# Sequence changes in a nanobody against a heat-shock protein

The target was a heat-shock protein from Candidatus Aerophobetes.

Target sequence: MAKKKDKVMVFPTVCAYHDEKDENLIIEVELPGVKKKDLKLEMTDEGFCASGERADSIYQACYSFLHEITLDEAKAKFDSGLLTITVPFQKPAKPKEIIIE

Starting nanobody, numbered sequentially rather than by an antibody scheme: QVQLQESGGGLVQAGGSLRLSCAASGYTRNIRIRAWYRQAPGKEREFVAAINIFGTTYYADSVKGRFTISRDNAKNTVYLQMNSLKPEDTAVYYCAAYDFLLPSGSPYWGQGTQVTVSS

Modelled complex:
Amino acid sequence: MAKKKDKVMVFPTVCAYHDEKDENLIIEVELPGVKKKDLKLEMTDEGFCASGERADSIYQACYSFLHEITLDEAKAKFDSGLLTITVPFQKPAKPKEIIIE
Amino acid sequence: QVQLQESGGGLVQAGGSLRLSCAASGYTRNIRIRAWYRQAPGKEREFVAAINIFGTTYYADSVKGRFTISRDNAKNTVYLQMNSLKPEDTAVYYCAAYDFLLPSGSPYWGQGTQVTVSS
């Protein structure tokens, strides 16, 4: 009986950028052939991991946030093999003049 | 700069058990995935198991139900509990650590530990 080949771990292409107004971090993860039902996205205020299992492969990508973000307002959309994650930055502190003594 | 050190390999009879350890040191803050791979002589390195920072685990089909990956964050160490070992599990086992801030794709690798399963 022929030996079944094990799944391979695959690290998909990840692109991250800021939106036009510099209000959100946009992350795009390419997960070709992964079905939405097989997709898992786990996130904290420090980063996320996205994974998707196919018959021959396990896709896994993790990302560490470099800036303070608003976790409760994060959104994700999956369409045609592309996972798009939108994570708002926390509101920046207002500038303050520091008195030099 | 992450350094990985495997331990726990050895010779064991078929049906036996071994527990592998992989201690990580250096700048580990950006490591998001810890994994085990194995390589038999003359074959390509193949995936065995992985665990991410959320505790989610993945296994190659050939080891599922027999091997368990786990993690002790206080010791910066991952484990591979290998039960019901078979001669086809004979290989050098490597741990890997993946940093997703990048650049592209190369994990940190340990030096490997030999596992030999006799009939």

All structures and binding effects here were predicted by computation, not measured in experiments.

## 1. Y98->M

In the binder's CDR3, Y98 rested against target F11. With methionine in its place, predicted binding was essentially unchanged, and the starting design remained the parent. M98 still touched F11, suggesting that a flexible nonpolar chain could cover this ring about as well as tyrosine.

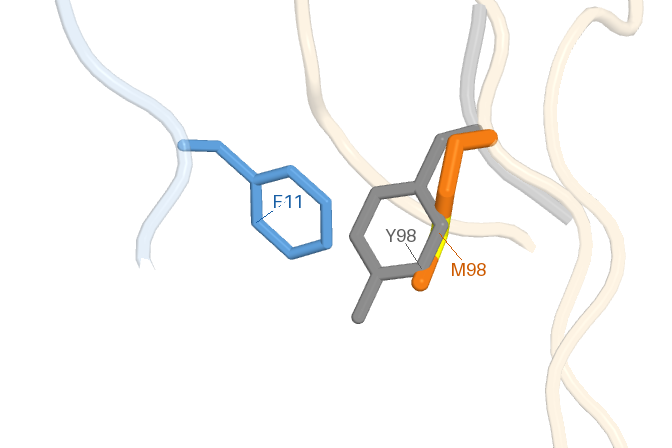
Y98->M beside target F11, with the old side chain in gray, the new one in orange and the target in blue. Only one of the repeated predictions is pictured each time, with dashes for its possible hydrogen bonds; the text counts only contacts that most of the models share.

## 2. I33->F

I33 in the binder's CDR1 lay against target strand residues Q60 and C62. The phenylalanine mutant ranked lower than the parent and was dropped. It could not be placed reliably on the target, perhaps because the ring was too bulky for the space isoleucine occupied.

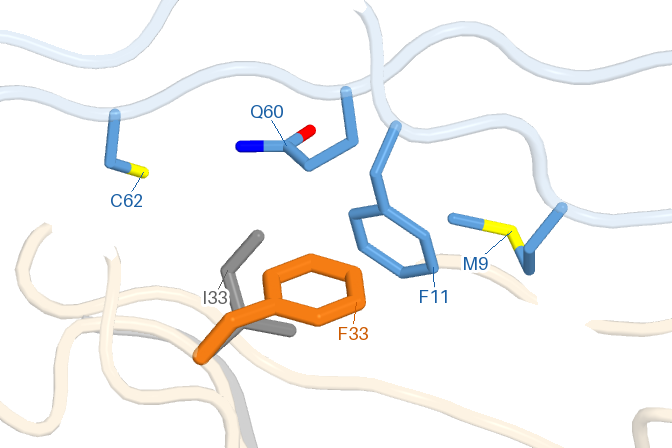
I33->F with target M9, F11, Q60 and C62.

## 3. T57->A and Y58->N

In the binder's CDR2, T57 had no steady target contact, while Y58 hydrogen-bonded to target S51 and lay across S51, I58 and Q60. Changing both greatly reduced predicted binding. The mutant's pose was uncertain. Loss of the tyrosine's broad contact seemed the likelier cause, although the two changes were not separated.

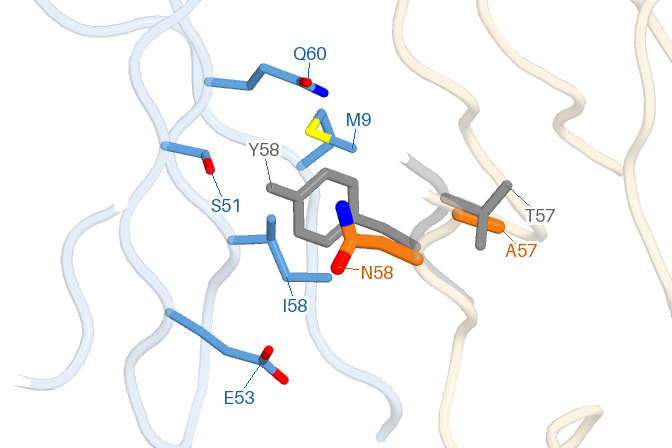
Y58->N and T57->A overlaid on the parent's pose, with target M9, S51, E53, I58 and Q60.

## 4. F54->R

Binder F54, also in CDR2, covered a patch of target strands comprising E42, M43, T44, F48 and C49. Predicted affinity was far lower with arginine, and no dependable pose emerged. Any attraction to the acidic E42 apparently could not compensate for removing a flat, nonpolar ring.

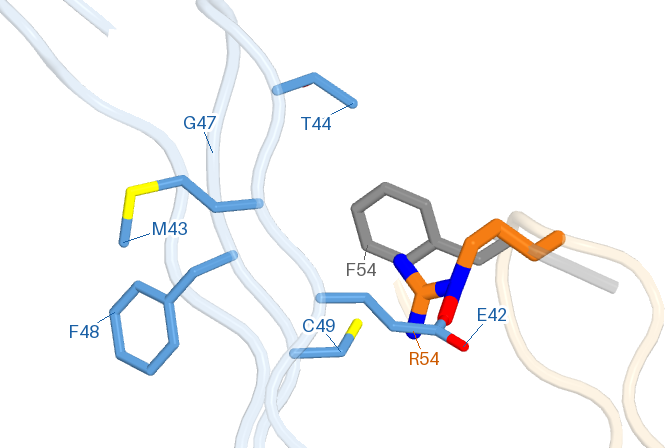
F54->R with target E42, M43, T44, G47, F48 and C49.

## 5. F100->R

F100 in the binder's CDR3 touched both F11 and C62 of the target. The arginine mutant was predicted to bind much more weakly. Its placement was unresolved, but a charge between those two hydrophobic side chains would probably have been costly to bury.

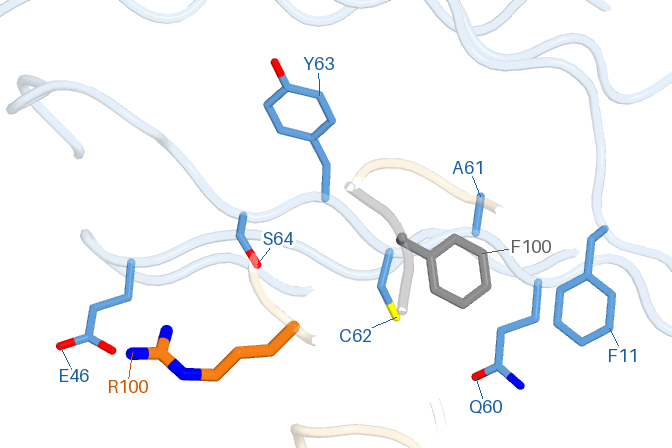
F100->R overlaid on the parent's pose, with target F11, E46 and Q60 through S64.

## 6. N52->D

Binder N52 in CDR2 sat against target C49 and hydrogen-bonded to target Q60. Aspartate reduced predicted binding, so the starting design was still the parent. The mutant had no trustworthy pose. Aspartate lacks asparagine's hydrogen-bond donor, and its charge may also have been unwelcome near target E42.

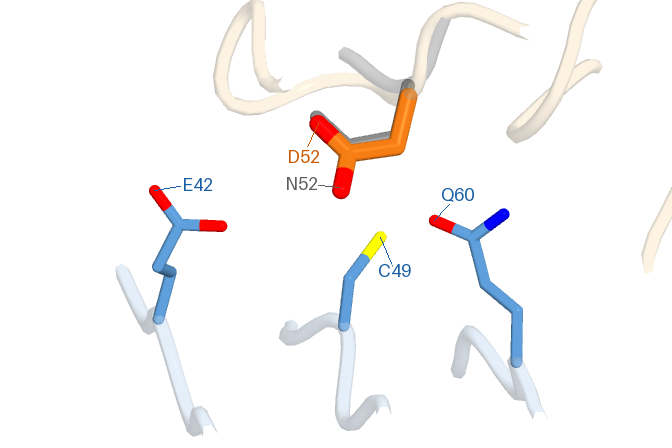
N52->D overlaid on the parent's pose, with target E42, C49 and Q60.

## 7. Y98->F and L102->G

Both changes fell in the binder's CDR3, where Y98 touched target F11 and L102 made no consistent contact. The mutant ranked higher and became the parent.

F98 reached target M9 as well as F11, G102 grazed target C62, Y63 and S64, and binder N52 gained a hydrogen bond to target E42. Removing the hydroxyl may have suited the nonpolar M9 and F11, while glycine may have let the loop settle closer. This comparison alone could not divide the credit.

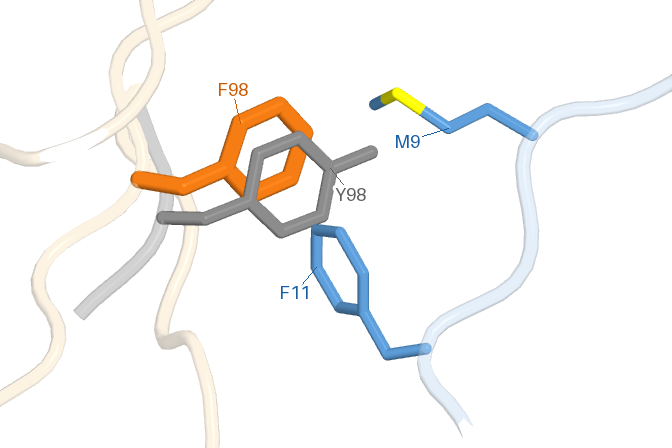
Y98->F with target M9 and F11.

## 8. G105->R

G105 in the binder's CDR3 only brushed target F11. With arginine there, predicted affinity was much higher, and the change was carried forward.

R105 lay against F11, and binder G102 formed a backbone-to-backbone hydrogen bond with target S64. Elsewhere, binder N52 lost its bond to target E42, and one like-charge pairing gave way to another. Arginine's long chain and flat, charged tip both suit aromatic faces, so better coverage of F11 plausibly drove the gain.

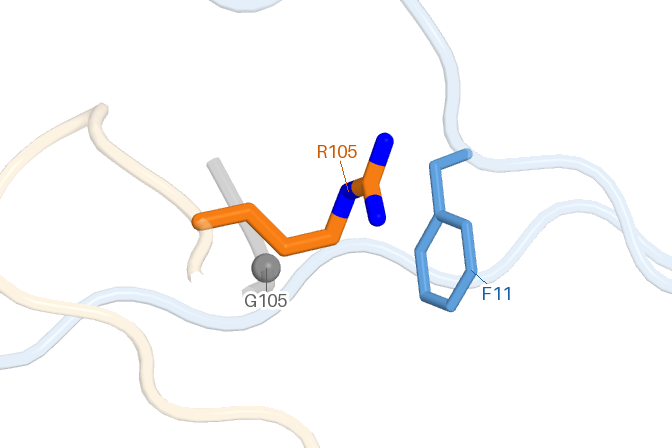
G105->R beside target F11.

## 9. I33->Q and Y58->V

Binder I33 contacted target Q60 and C62, while binder Y58 covered target S51, I58 and Q60 and hydrogen-bonded to S51. The double mutant ranked far lower than the parent.

Q33 formed hydrogen bonds with Q60 but left C62, and V58 kept I58 and Q60 but lost S51. The new polar bonds apparently did not repay the lost contacts, though neither change could be blamed alone.

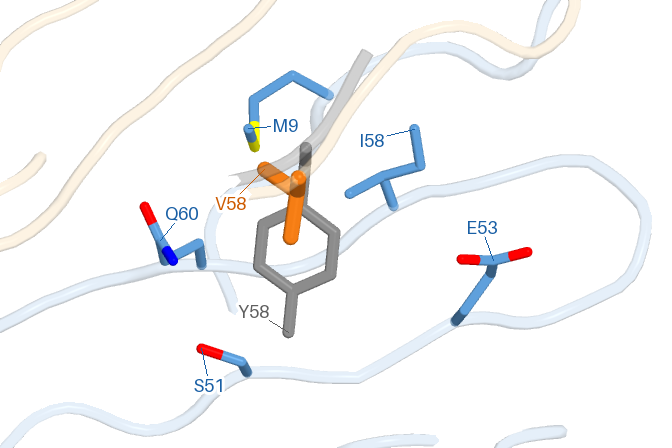
Y58->V with target M9, S51, E53, I58 and Q60.

## 10. R32->L

R32 in the binder's CDR1 leaned on target C62 and hydrogen-bonded to target S64. Leucine sharply reduced predicted binding. L32 touched target C62 and Y63 but could not bond to S64, and binder N30 also lost its bond to that serine. The position seemed to need a polar tip as well as nonpolar contact.

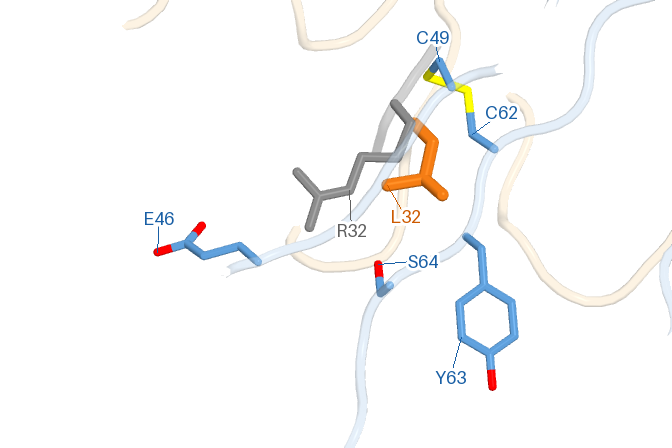
R32->L with target E46, C49, C62, Y63 and S64.

## 11. I53->T

I53 in the binder's CDR2 made only glancing contact with target C49. The threonine mutant was predicted to bind more tightly and became the parent. T53 was just as peripheral, although binder R32 now also rested against target S64. The contacts did not clearly explain the improvement.

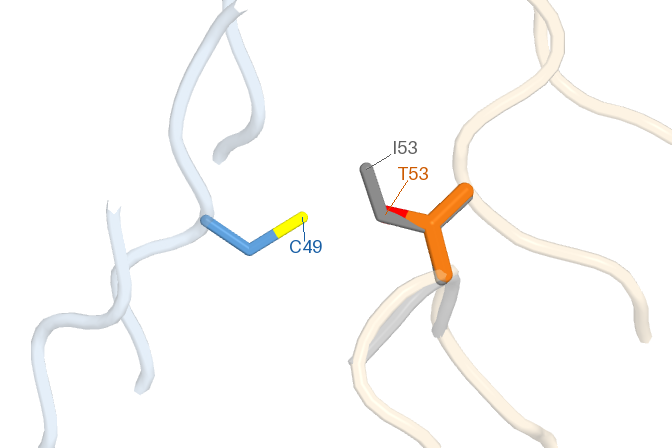
I53->T beside target C49.

## 12. F100->L and P103->M

In this parent, binder F100 touched target F11 and C62, and its backbone hydrogen-bonded to target S64. Binder P103 sat on target A16 and Y63. Replacing both left predicted affinity far lower.

L100 retained only C62, M103 made no lasting contact, and binder N30 came away from S64. The aromatic ring, the rigid proline or both probably helped hold CDR3 against the target.

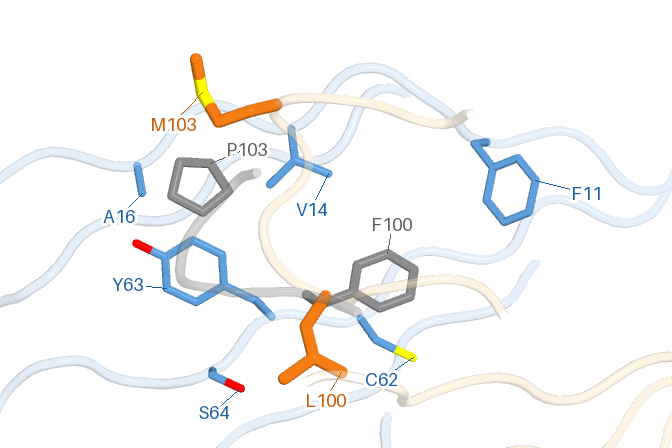
F100->L and P103->M with target F11, V14, A16, C62, Y63 and S64.

## 13. R32->V and L101->Q

Binder R32 lay against target C62 and S64, hydrogen-bonding to S64 and the backbone of target E46. Binder L101 touched target L66. The mutant was predicted to bind far more weakly.

V32 kept only C62, and Q101 left L66 and merely skimmed target Y63. The lost arginine bonds echoed R32->L, but the share due to L101->Q remained unknown.

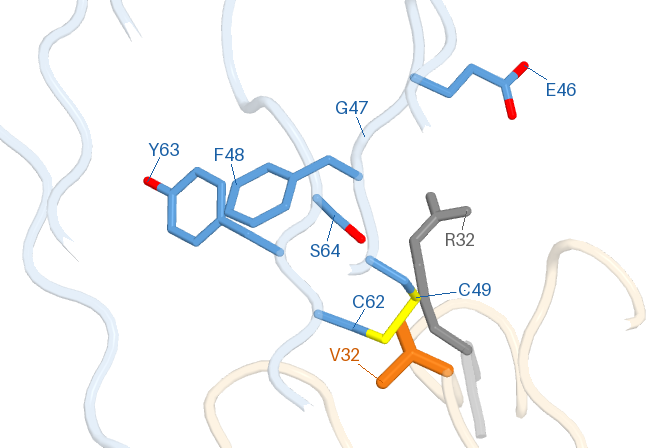
R32->V with target E46 through C49 and C62 through S64.

## 14. F100->Y

This change added a hydroxyl to binder F100, whose ring met target F11 and C62 while its backbone bonded to target S64. Predicted binding was greatly reduced.

Y100 lay against target Y63 and S64 instead, without the backbone bonds, and binder N30 and R32 also lost hydrogen bonds. The original site seemed unable to accommodate a longer, more polar side chain.

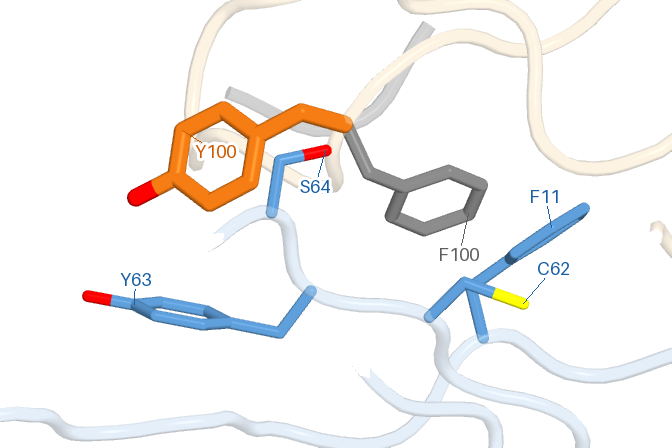
F100->Y with target F11, C62, Y63 and S64.

## 15. F54->Y and L101->T

Binder F54 covered target E42, M43, T44, F48 and C49, and binder L101 met target L66. Together the changes ranked much lower than the parent.

Y54 hydrogen-bonded to the backbone of target G47 and F48 but lost M43. T101 gave up L66 for a faint contact with target S64, and binder N52 left C49. Either change could have been responsible, since each traded nonpolar contact for a hydroxyl.

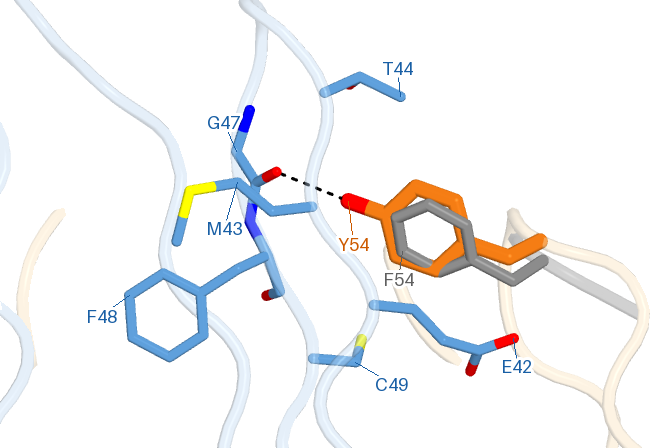
F54->Y with target E42, M43, T44, G47, F48 and C49.

## 16. F100->Q

Glutamine replaced binder F100, which bridged target F11 and C62. Predicted affinity fell steeply. Q100 touched only target S64, and its backbone no longer bonded there. Taken with the arginine, leucine and tyrosine mutants, this suggested that the site favored both the shape and the nonpolar character of phenylalanine.

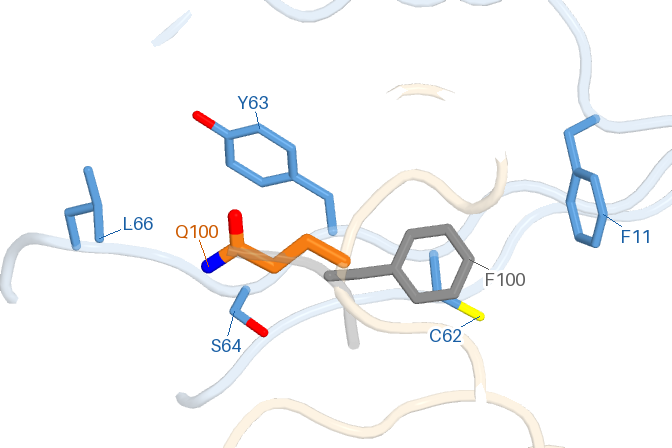
F100->Q with target F11, C62, Y63, S64 and L66.

## 17. F98->Y

Binder F98, resting on target F11, was returned to the starting tyrosine. The mutant ranked far lower and was not kept.

No reliable pose was found, so contacts could not explain the size of the drop. The reversal did isolate the hydroxyl as unfavorable in this parent, possibly because it crowded the surroundings of F11, now shared with binder R105. Methionine, neutral in the starting design, had lacked the hydroxyl but also the ring.

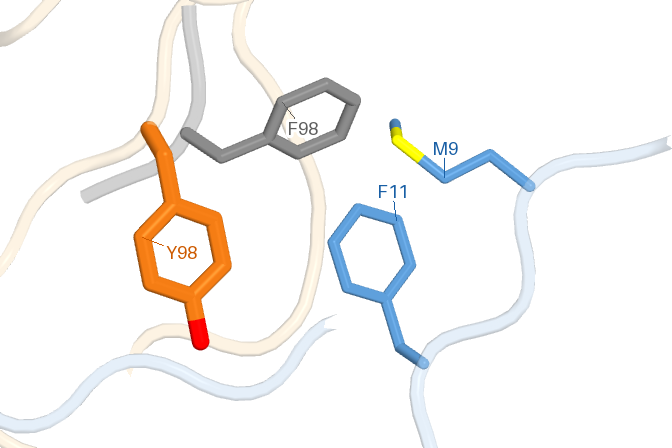
F98->Y overlaid on the parent's pose, with target M9 and F11.

## The final design and what the target favored

The best design carried I53->T, Y98->F, L102->G and G105->R. It ranked far higher than the start, and its interface was predicted with confidence.

Final sequence: QVQLQESGGGLVQAGGSLRLSCAASGYTRNIRIRAWYRQAPGKEREFVAAINTFGTTYYADSVKGRFTISRDNAKNTVYLQMNSLKPEDTAVYYCAAFDFLGPSRSPYWGQGTQVTVSS

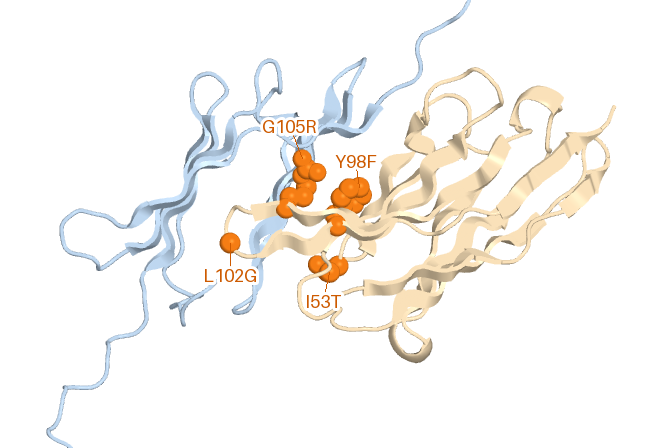
The final complex, with the target in pale blue, the binder in pale orange and side chains that differ from the start as orange spheres.

The predictions favored plain aromatic rings at the core of the interface: binder F54 on the target strands around M43 and C49, F100 between target F11 and C62, and F98 on F11. Arginine at binder position 105 added to the coverage of F11. Glycine at 102, whose backbone bonded to target S64, belonged to the best design but was never tested alone.

Around that core, the models preferred a long hydrogen-bond donor at binder 32 to reach target S64 and E46, a compact hydrophobic residue at 33, a neutral amide at 52, and threonine over isoleucine at the peripheral 53. Binder Y58, L101 and P103 also appeared worth keeping, though they were changed only in double mutants.

The predictions disfavored charge at binder 52, 54 or 100, a ring hydroxyl at 98 or 100, extra bulk at 33, and shorter nonpolar side chains at 32. Mutants that gained hydrogen bonds while giving up established nonpolar contacts ranked lower, whereas every improved mutant preserved the core rings and altered a position that had made little contact.